Side-chain replacements in a minibinder against L-carnitine dehydrogenase

The starting design was an 86-residue minibinder modelled on L-carnitine dehydrogenase from Mycolicibacterium.

Target sequence: MTTAQTGAAGALRPSHHRVIDEWIDYNGHLNEGYFGVLFGRAVDDVLEQIGAGADYRRTSNCAVFSAEAHIRYLAEVPPRSQVEIRNCIIAAGAKLIVTWHKLYVDGKLCATEEVLGLHVDRTVGRVAPFPDDIRTRAAGFRVDPPTDAGRSIQVRDGGA

Starting design: MFVKIKIKVKRGGNVISIVHMEKDIKNDEDLIGALINGLIIFKRYELAKKIPPVKIEILKNKEPKSIHKFKDGDDEVEIEIEREES

Structure prediction before any mutation:
């Protein structure tokens, strides 16, 4: 029954949120909920867990910017739903991180997101390597990519 | 109707952000909502506000593939929509 104790150091925490009505009505046209807000918060939650969150941004003047995302909308998420987003890191490089997110409502998978994050030194406005401690934490969470994850960065490498 | 959407944000001719989205849309609101959400995930709230004013141009287009552009200061947004007909 309690066989799951050995993996805790390498597991990212899920994100939990409630979808609120106020996010729906730029023009009254959003039927599917607030995927952009929820996934943005999920990415921030991952960044906090690897040490690249708010305190890091303030003290280092570096930040992880989402450069590319691939989103699949699989089922409706009504307003006021309780949402669980399960987060993982599927690539962890010197200057980049790729995260994968699965959004559940009542155990049903409703949406997925893959995000390419680039580490930027804002002092010079350029992509820069992560500090070693952040790289190590991100690598410790890394899992193999699922087969249906987007492959946006691989399109750029396919020509070589 | 199944759609594939690509939103590029450019600054000075350089692509600085890309969002790819895939969705079975049920109506026009689903399409517009997906576009708005795609910009919100990158916290581009000001660009997302540009979607409602241009929605008629986007919704009038019936081509299997269409490209829509608008600007906000130095940023240019390019929205590519691929529509799969039954």
């Amino acid at each position: 029954m309690t066989t799951a104790q050995t993996g805790a150091a390498g597991a990212l925490r899920p994100s939990h949120h409630r979808v609120i009505d106020e996010w729906i009505d730029y023009n009254g046209h959003l039927n599917e909920g607030y995927f952009g807000v929820l996934f943005g918060r999920a990415v921030d939650d991952v960044l906090e867990q690897i040490g690249a969150g708010a305190d890091y941004r303030r003290t280092s003047n570096c930040a992880v910017f989402s450069a590319e995302a691939h989103i699949r909308y699989l089922a409706e998420v009504p307003p006021r739903s309780q949402v669980e987003i399960r987060n993982c890191i599927i690539a962890a490089g010197a200057k980049l991180i790729v995260t994968w997110h699965k959004l559940y409502v009542d155990g049903k998978l409703c949406a997925t997101e893959e995000v390419l994050g680039l580490h930027v030194d804002r002092t010079v406005g350029r992509v820069a390597p992560f500090p070693d401690d952040i790289r190590t934490r991100a690598a410790g969470f890394r899992v193999d990519p699922p087969t249906d994850a987007g492959r946006s960065i691989q399109v750029r490498d396919g020509g070589a | 109707m199944f759609v594939k959407i690509k939103i590029k944000v450019k600054r000075g001719g350089n692509v600085i952000s890309i969002v790819h989205m895939e969705k079975d849309i049920k109506n026009d609101e689903d399409l517009i909502g997906a576009l708005i959400n795609g910009l919100i995930i990158f916290k581009r709230y000001e660009l997302a506000k540009k979607i409602p004013p241009v929605k008629i141009e986007i919704l009038k287009n019936k081509e299997p593939k269409s490209i829509h552009k608008f600007k906000d200061g130095d940023d240019e947004v390019e929205i590519e929509i691929e529509r799969e007909e039954s």

The binder's second strand paired with the target strand running from Ala67 to Tyr73. Its first helix lay against target Gly33, Gly36, Val37 and Phe39, and the following loop offered Lys43 to target Asp44. All structures and effects on binding were computed, not measured, and reflect how a structure prediction model judged the interface. Each design was made from, and compared with, the best so far, called the baseline.

1. Asp30Gln replaced an aspartate in the binder's first helix that sat near the like-charged target Glu32. Computed against the starting design, the replacement was positive for binding and entered the baseline. Gln30 hydrogen-bonded to target Glu76. A neutral amide probably helped by removing repulsion and offering a donor to this acidic patch.

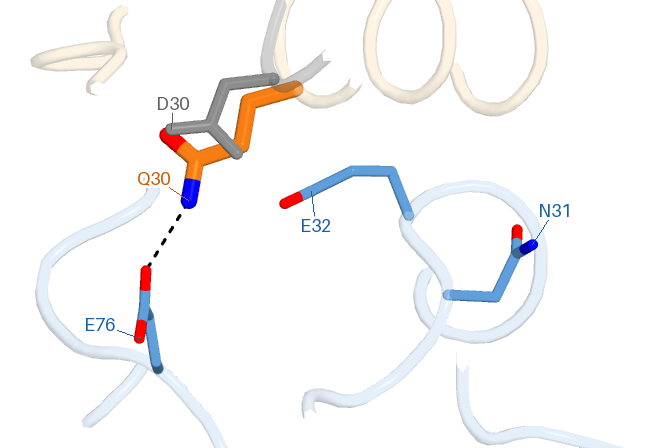
Asp30Gln beside target Asn31, Glu32 and Glu76, with the old side chain gray, the new one orange and target residues blue. These views use one predicted model apiece and draw its polar contacts as dashes; the text goes by what most predictions agree on, which may be fewer bonds.

2. Ile18Thr and Asn37Ala were made together. On the binder strand, Ile18 formed backbone hydrogen bonds with target Ala67 and Ala69; on the helix, Asn37 touched target Phe35 and hydrogen-bonded to Tyr73 and the Gly36 backbone. The pair was expected to improve binding greatly, and both were kept. Thr18 preserved the strand pairing, Ala37 rested against target Gly33, and binder Ser17 gained a hydrogen bond to the target Ser66 backbone. A small side chain may have let the helix settle closer, but neither replacement could be credited alone.

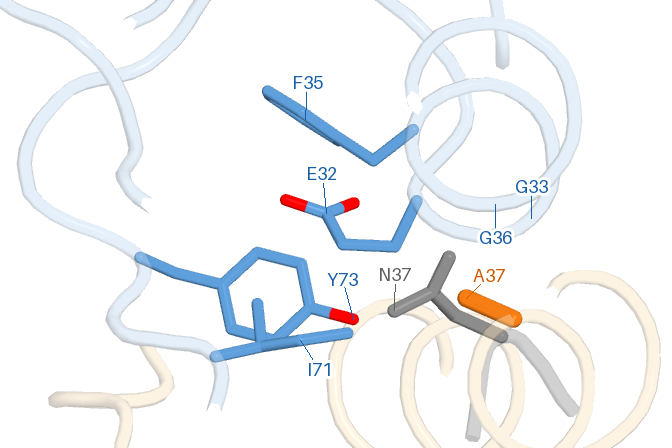
Asn37Ala with target Gly33, Phe35, Gly36 and Tyr73.

3. Ala34Met lengthened a binder helix residue that touched target Tyr73. As a result, predicted affinity increased, and the design became the baseline. Met34 reached both Tyr73 and Glu32 on the target, while binder Lys23 gained a salt bridge to target Glu76. The flexible, uncharged chain probably filled space beside the ring that alanine had left open.

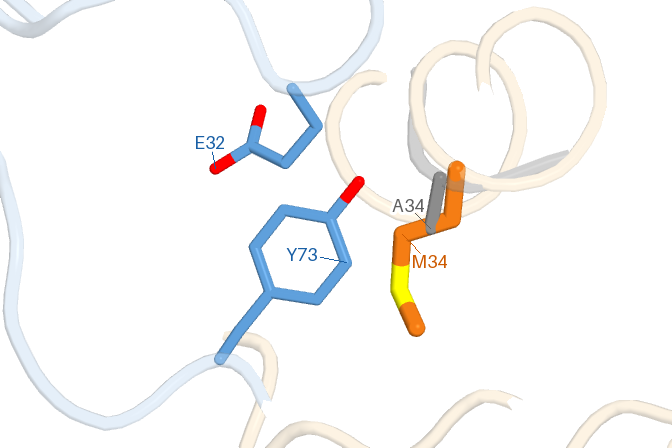
Ala34Met with target Glu32 and Tyr73.

4. Phe42Leu changed a residue at the end of the binder helix that leaned on target Ser66. Predicted affinity toward the target was neither gained nor lost, and the baseline stood. Leu42 only grazed Ser66, suggesting that the ring's contact contributed little.

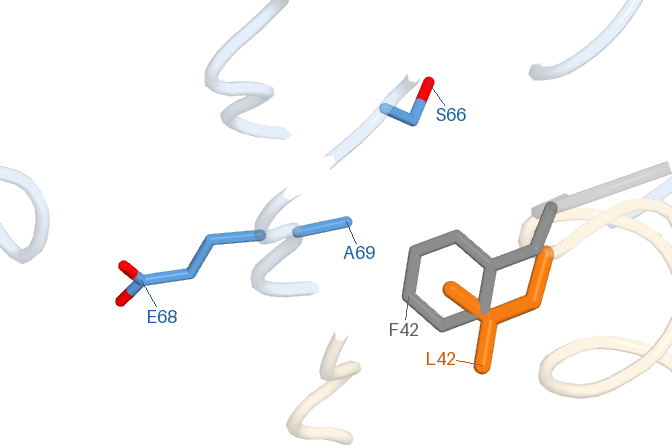
Phe42Leu with target Ser66, Glu68 and Ala69.

5. Ile40Met and Phe42Tyr altered two binder helix residues, the first touching target Gly36 and Val37, the second target Ser66. Computed against the baseline, the pair was negative for binding and was dropped. Met40 retained only Val37, Tyr42 found no lasting partner, and binder Lys43 lost its salt bridge to target Asp44. The end of the helix may have fitted less well, though either replacement could have been responsible.

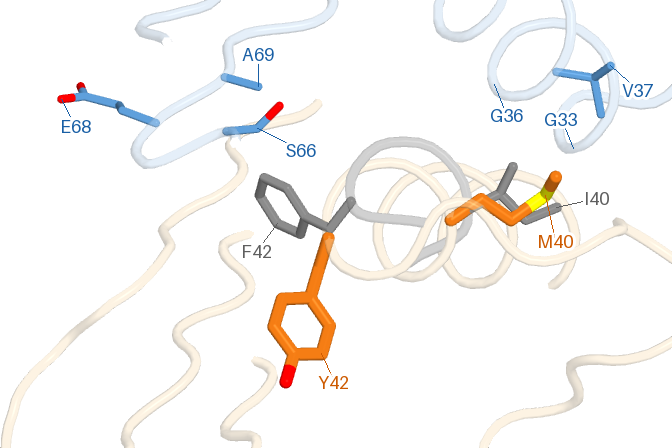
Ile40Met and Phe42Tyr with target Gly36, Val37 and Ser66.

6. Ser17Leu replaced the binder strand residue that hydrogen-bonded to the backbone of target Ser66. It was expected to weaken binding and was not kept. Leu17 lay against target Ser66 and Ala67, but the hydrogen bond was gone. A small polar residue apparently suited this backbone edge better than added hydrophobic bulk.

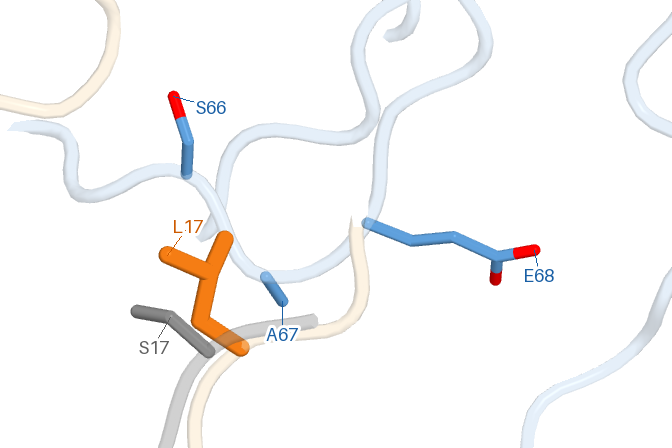
Ser17Leu with target Ser66, Ala67 and Glu68.

7. Met21Ser shortened a binder strand residue lying against target Ile71. Predicted affinity held, and the baseline was unchanged. Ser21 still touched Ile71, so methionine's length seemed unnecessary for this contact.

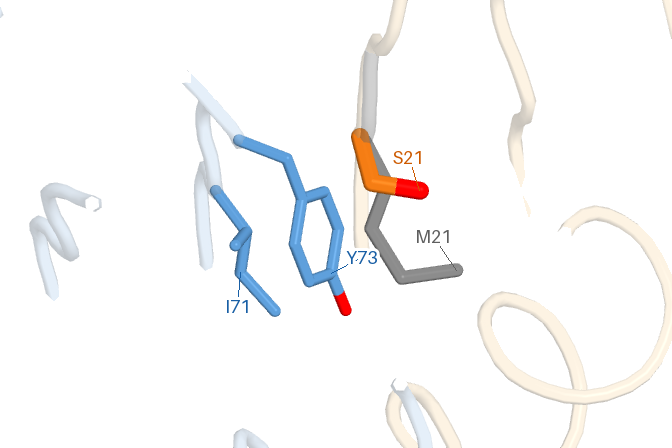
Met21Ser with target Ile71 and Tyr73.

8. Glu29Trp and Ile41Phe put aromatic rings on the binder helix, where Glu29 had touched target Tyr26 and Ile41 target Ile71. Much of the predicted affinity toward the target was lost, and both were discarded. Trp29 stayed on Tyr26, while Phe41 instead met target Val43, Ser66, Ala69, Glu113 and Val115. Binder Ile40 lost touch with target Gly36. The added bulk may have displaced the helix despite the new contacts, but the two replacements were not separated.

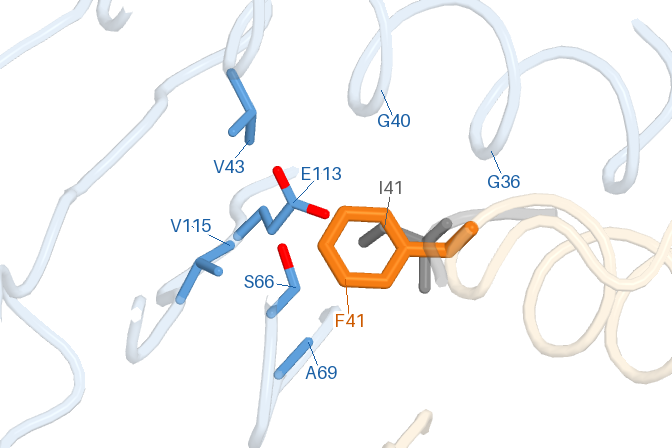
Ile41Phe with target Val43, Ser66, Ala69, Glu113 and Val115.

9. Phe42Met again replaced the binder ring beside target Ser66. Computed against the baseline, it was flat for binding and was not adopted. Met42 made no persistent contact with the target. Together with the leucine result, this suggested that the position did not need an aromatic side chain.

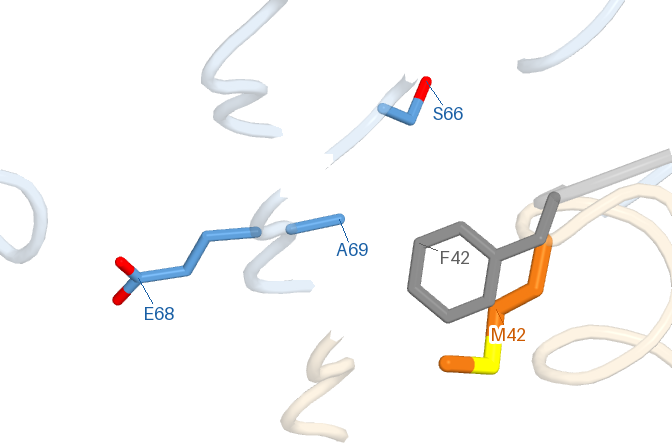
Phe42Met with target Ser66, Glu68 and Ala69.

10. Val19Ala trimmed a binder strand residue that touched target Ala69 and Ile71. It was expected to leave binding as it was, so valine stayed. Ala19 only brushed Ala69, while binder Ile41 picked up a contact with that target residue, perhaps compensating.

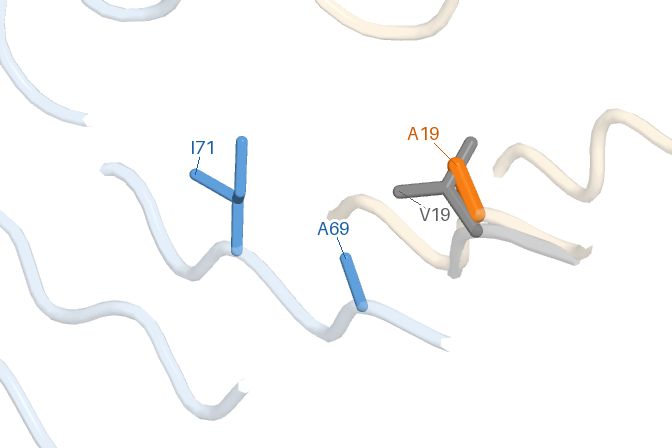
Val19Ala with target Ala69 and Ile71.

11. Lys23Thr replaced a binder strand lysine that lay along target Tyr73 and formed salt bridges with target Glu32 and Glu76. As a result, predicted affinity decreased sharply, and lysine was retained. Thr23 still touched Tyr73 and hydrogen-bonded to its backbone, but both salt bridges disappeared. The acidic patch probably needed the lysine's reach and positive charge.

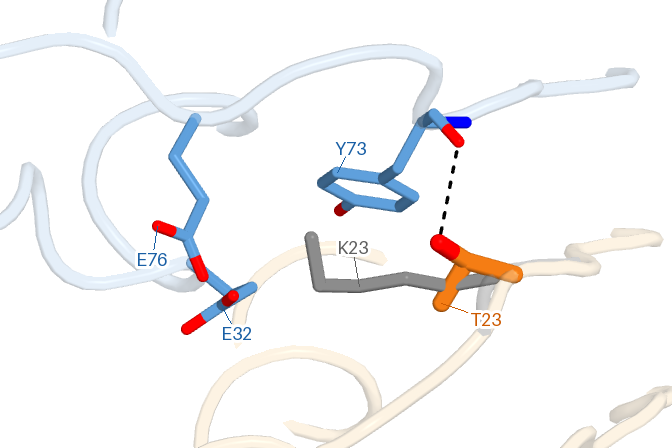
Lys23Thr with target Glu32, Tyr73 and Glu76.

12. Met21Trp and Phe42Ala changed the binder residues touching target Ile71 and Ser66, respectively. Predicted affinity toward the target fell steeply, and the pair was set aside. The model could not place this binder reliably, leaving no contacts to explain the result. Tryptophan might have crowded the strand pairing, or alanine might have left the binder's own helix poorly supported.

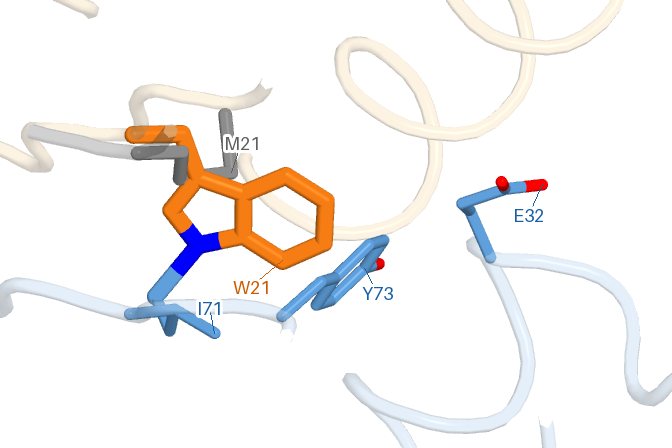
Met21Trp with target Glu32, Ile71 and Tyr73.

13. Asn27Ala removed a binder loop amide that hydrogen-bonded to the target's own Asn27. The computed effect was flat for binding, and the baseline remained. Ala27 had no stable contact with the target, suggesting that this bond was dispensable, perhaps because water could serve as well.

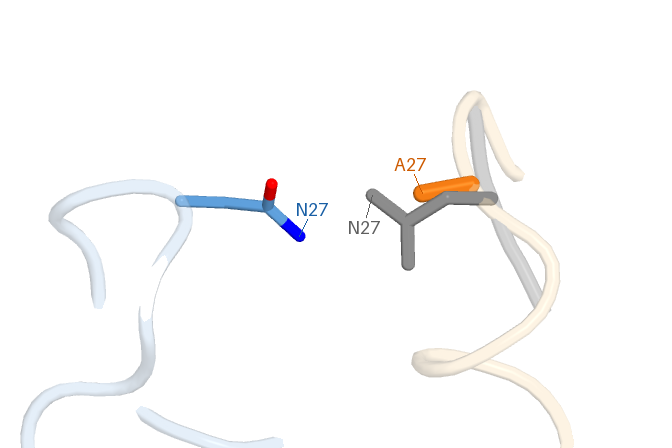
Binder Asn27Ala with target Asn27.

14. Glu22Gln neutralized a binder strand residue that touched target Arg72 and paired through its backbone with target Ile71 and Tyr73. It was expected to leave binding about the same and was not carried forward. Gln22 kept all these contacts. The position seemed to work through its backbone more than its charge.

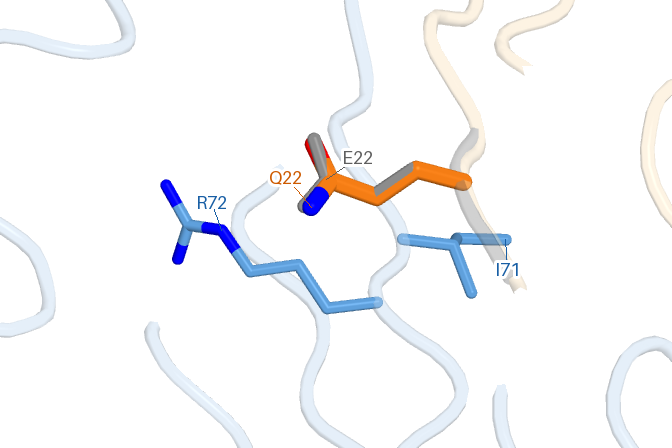
Glu22Gln with target Ile71 and Arg72.

15. Met34Glu put an acid where the binder methionine lay against target Glu32 and Tyr73. As a result, predicted affinity dropped markedly, and methionine stayed. Glu34 hydrogen-bonded to Tyr73 but brought a like charge close to Glu32. Binder Gln30 lost its bond to target Glu32, and binder Lys23 its bridge to target Glu76. Repulsion probably unsettled the whole cluster, echoing the aspartate at binder position 30.

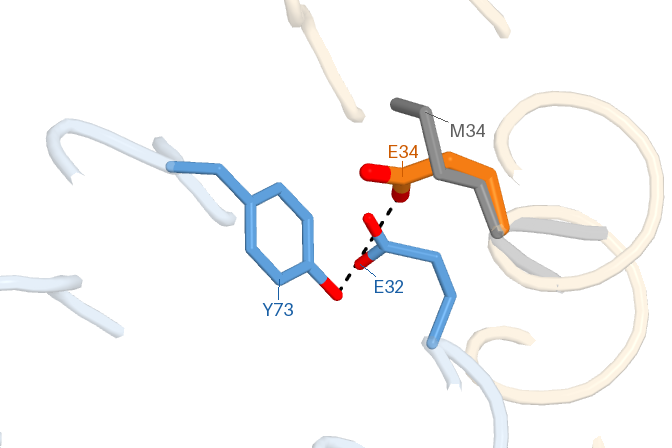
Met34Glu with target Glu32 and Tyr73.

16. Glu29Val and Lys43Met removed two binder charges: Glu29 had touched target Tyr26, and Lys43 had formed a salt bridge with target Asp44. Predicted affinity toward the target suffered a large loss, and neither was kept. Val29 touched target Asp25 and Tyr26, whereas Met43 had no consistent partner. The missing salt bridge was a plausible cause, but valine also favors helices less than glutamate does, and neither replacement was tested alone.

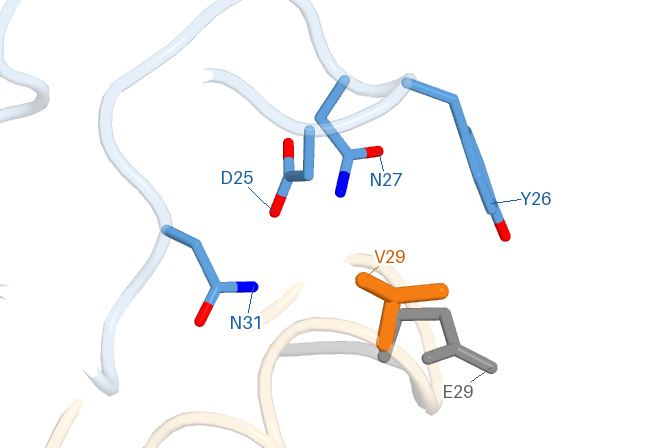
Glu29Val with target Asp25, Tyr26, Asn27 and Asn31.

The best design overall was design 3, carrying Ile18Thr, Asp30Gln, Ala34Met and Asn37Ala. Its interface was modelled with confidence, and it was predicted to bind far better than the starting design.

Final design: MFVKIKIKVKRGGNVISTVHMEKDIKNDEQLIGMLIAGLIIFKRYELAKKIPPVKIEILKNKEPKSIHKFKDGDDEVEIEIEREES

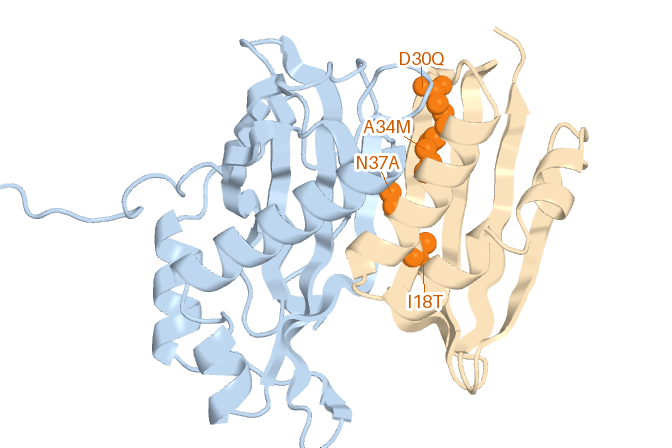
The final complex, with the target pale blue, the binder pale orange and side chains that differ from the start as orange spheres.

The predictions favored a binder that paired its backbone, at positions 18, 20 and 22, with the target strand from Ala67 to Tyr73, and placed a small hydrogen-bonding residue at 17 beside target Ser66. The clearest side-chain preferences lay around target Glu32, Tyr73 and Glu76: a long positive residue at binder position 23, a neutral hydrogen-bond donor at 30 and a long nonpolar one at 34. Acids at 30 or 34, threonine at 23 and leucine at 17 were disfavored.

Evidence from paired replacements was less certain. It favored binder Thr18 with a small Ala37 facing target Gly33, and keeping binder Glu29, Ile40, Ile41 and the Lys43 bridge to target Asp44. Designs with new large rings at binder positions 21, 29 or 41 were predicted to fare poorly. Binder positions 19, 21, 22, 27 and 42 each tolerated a smaller or similar-sized side chain, with no predicted gain.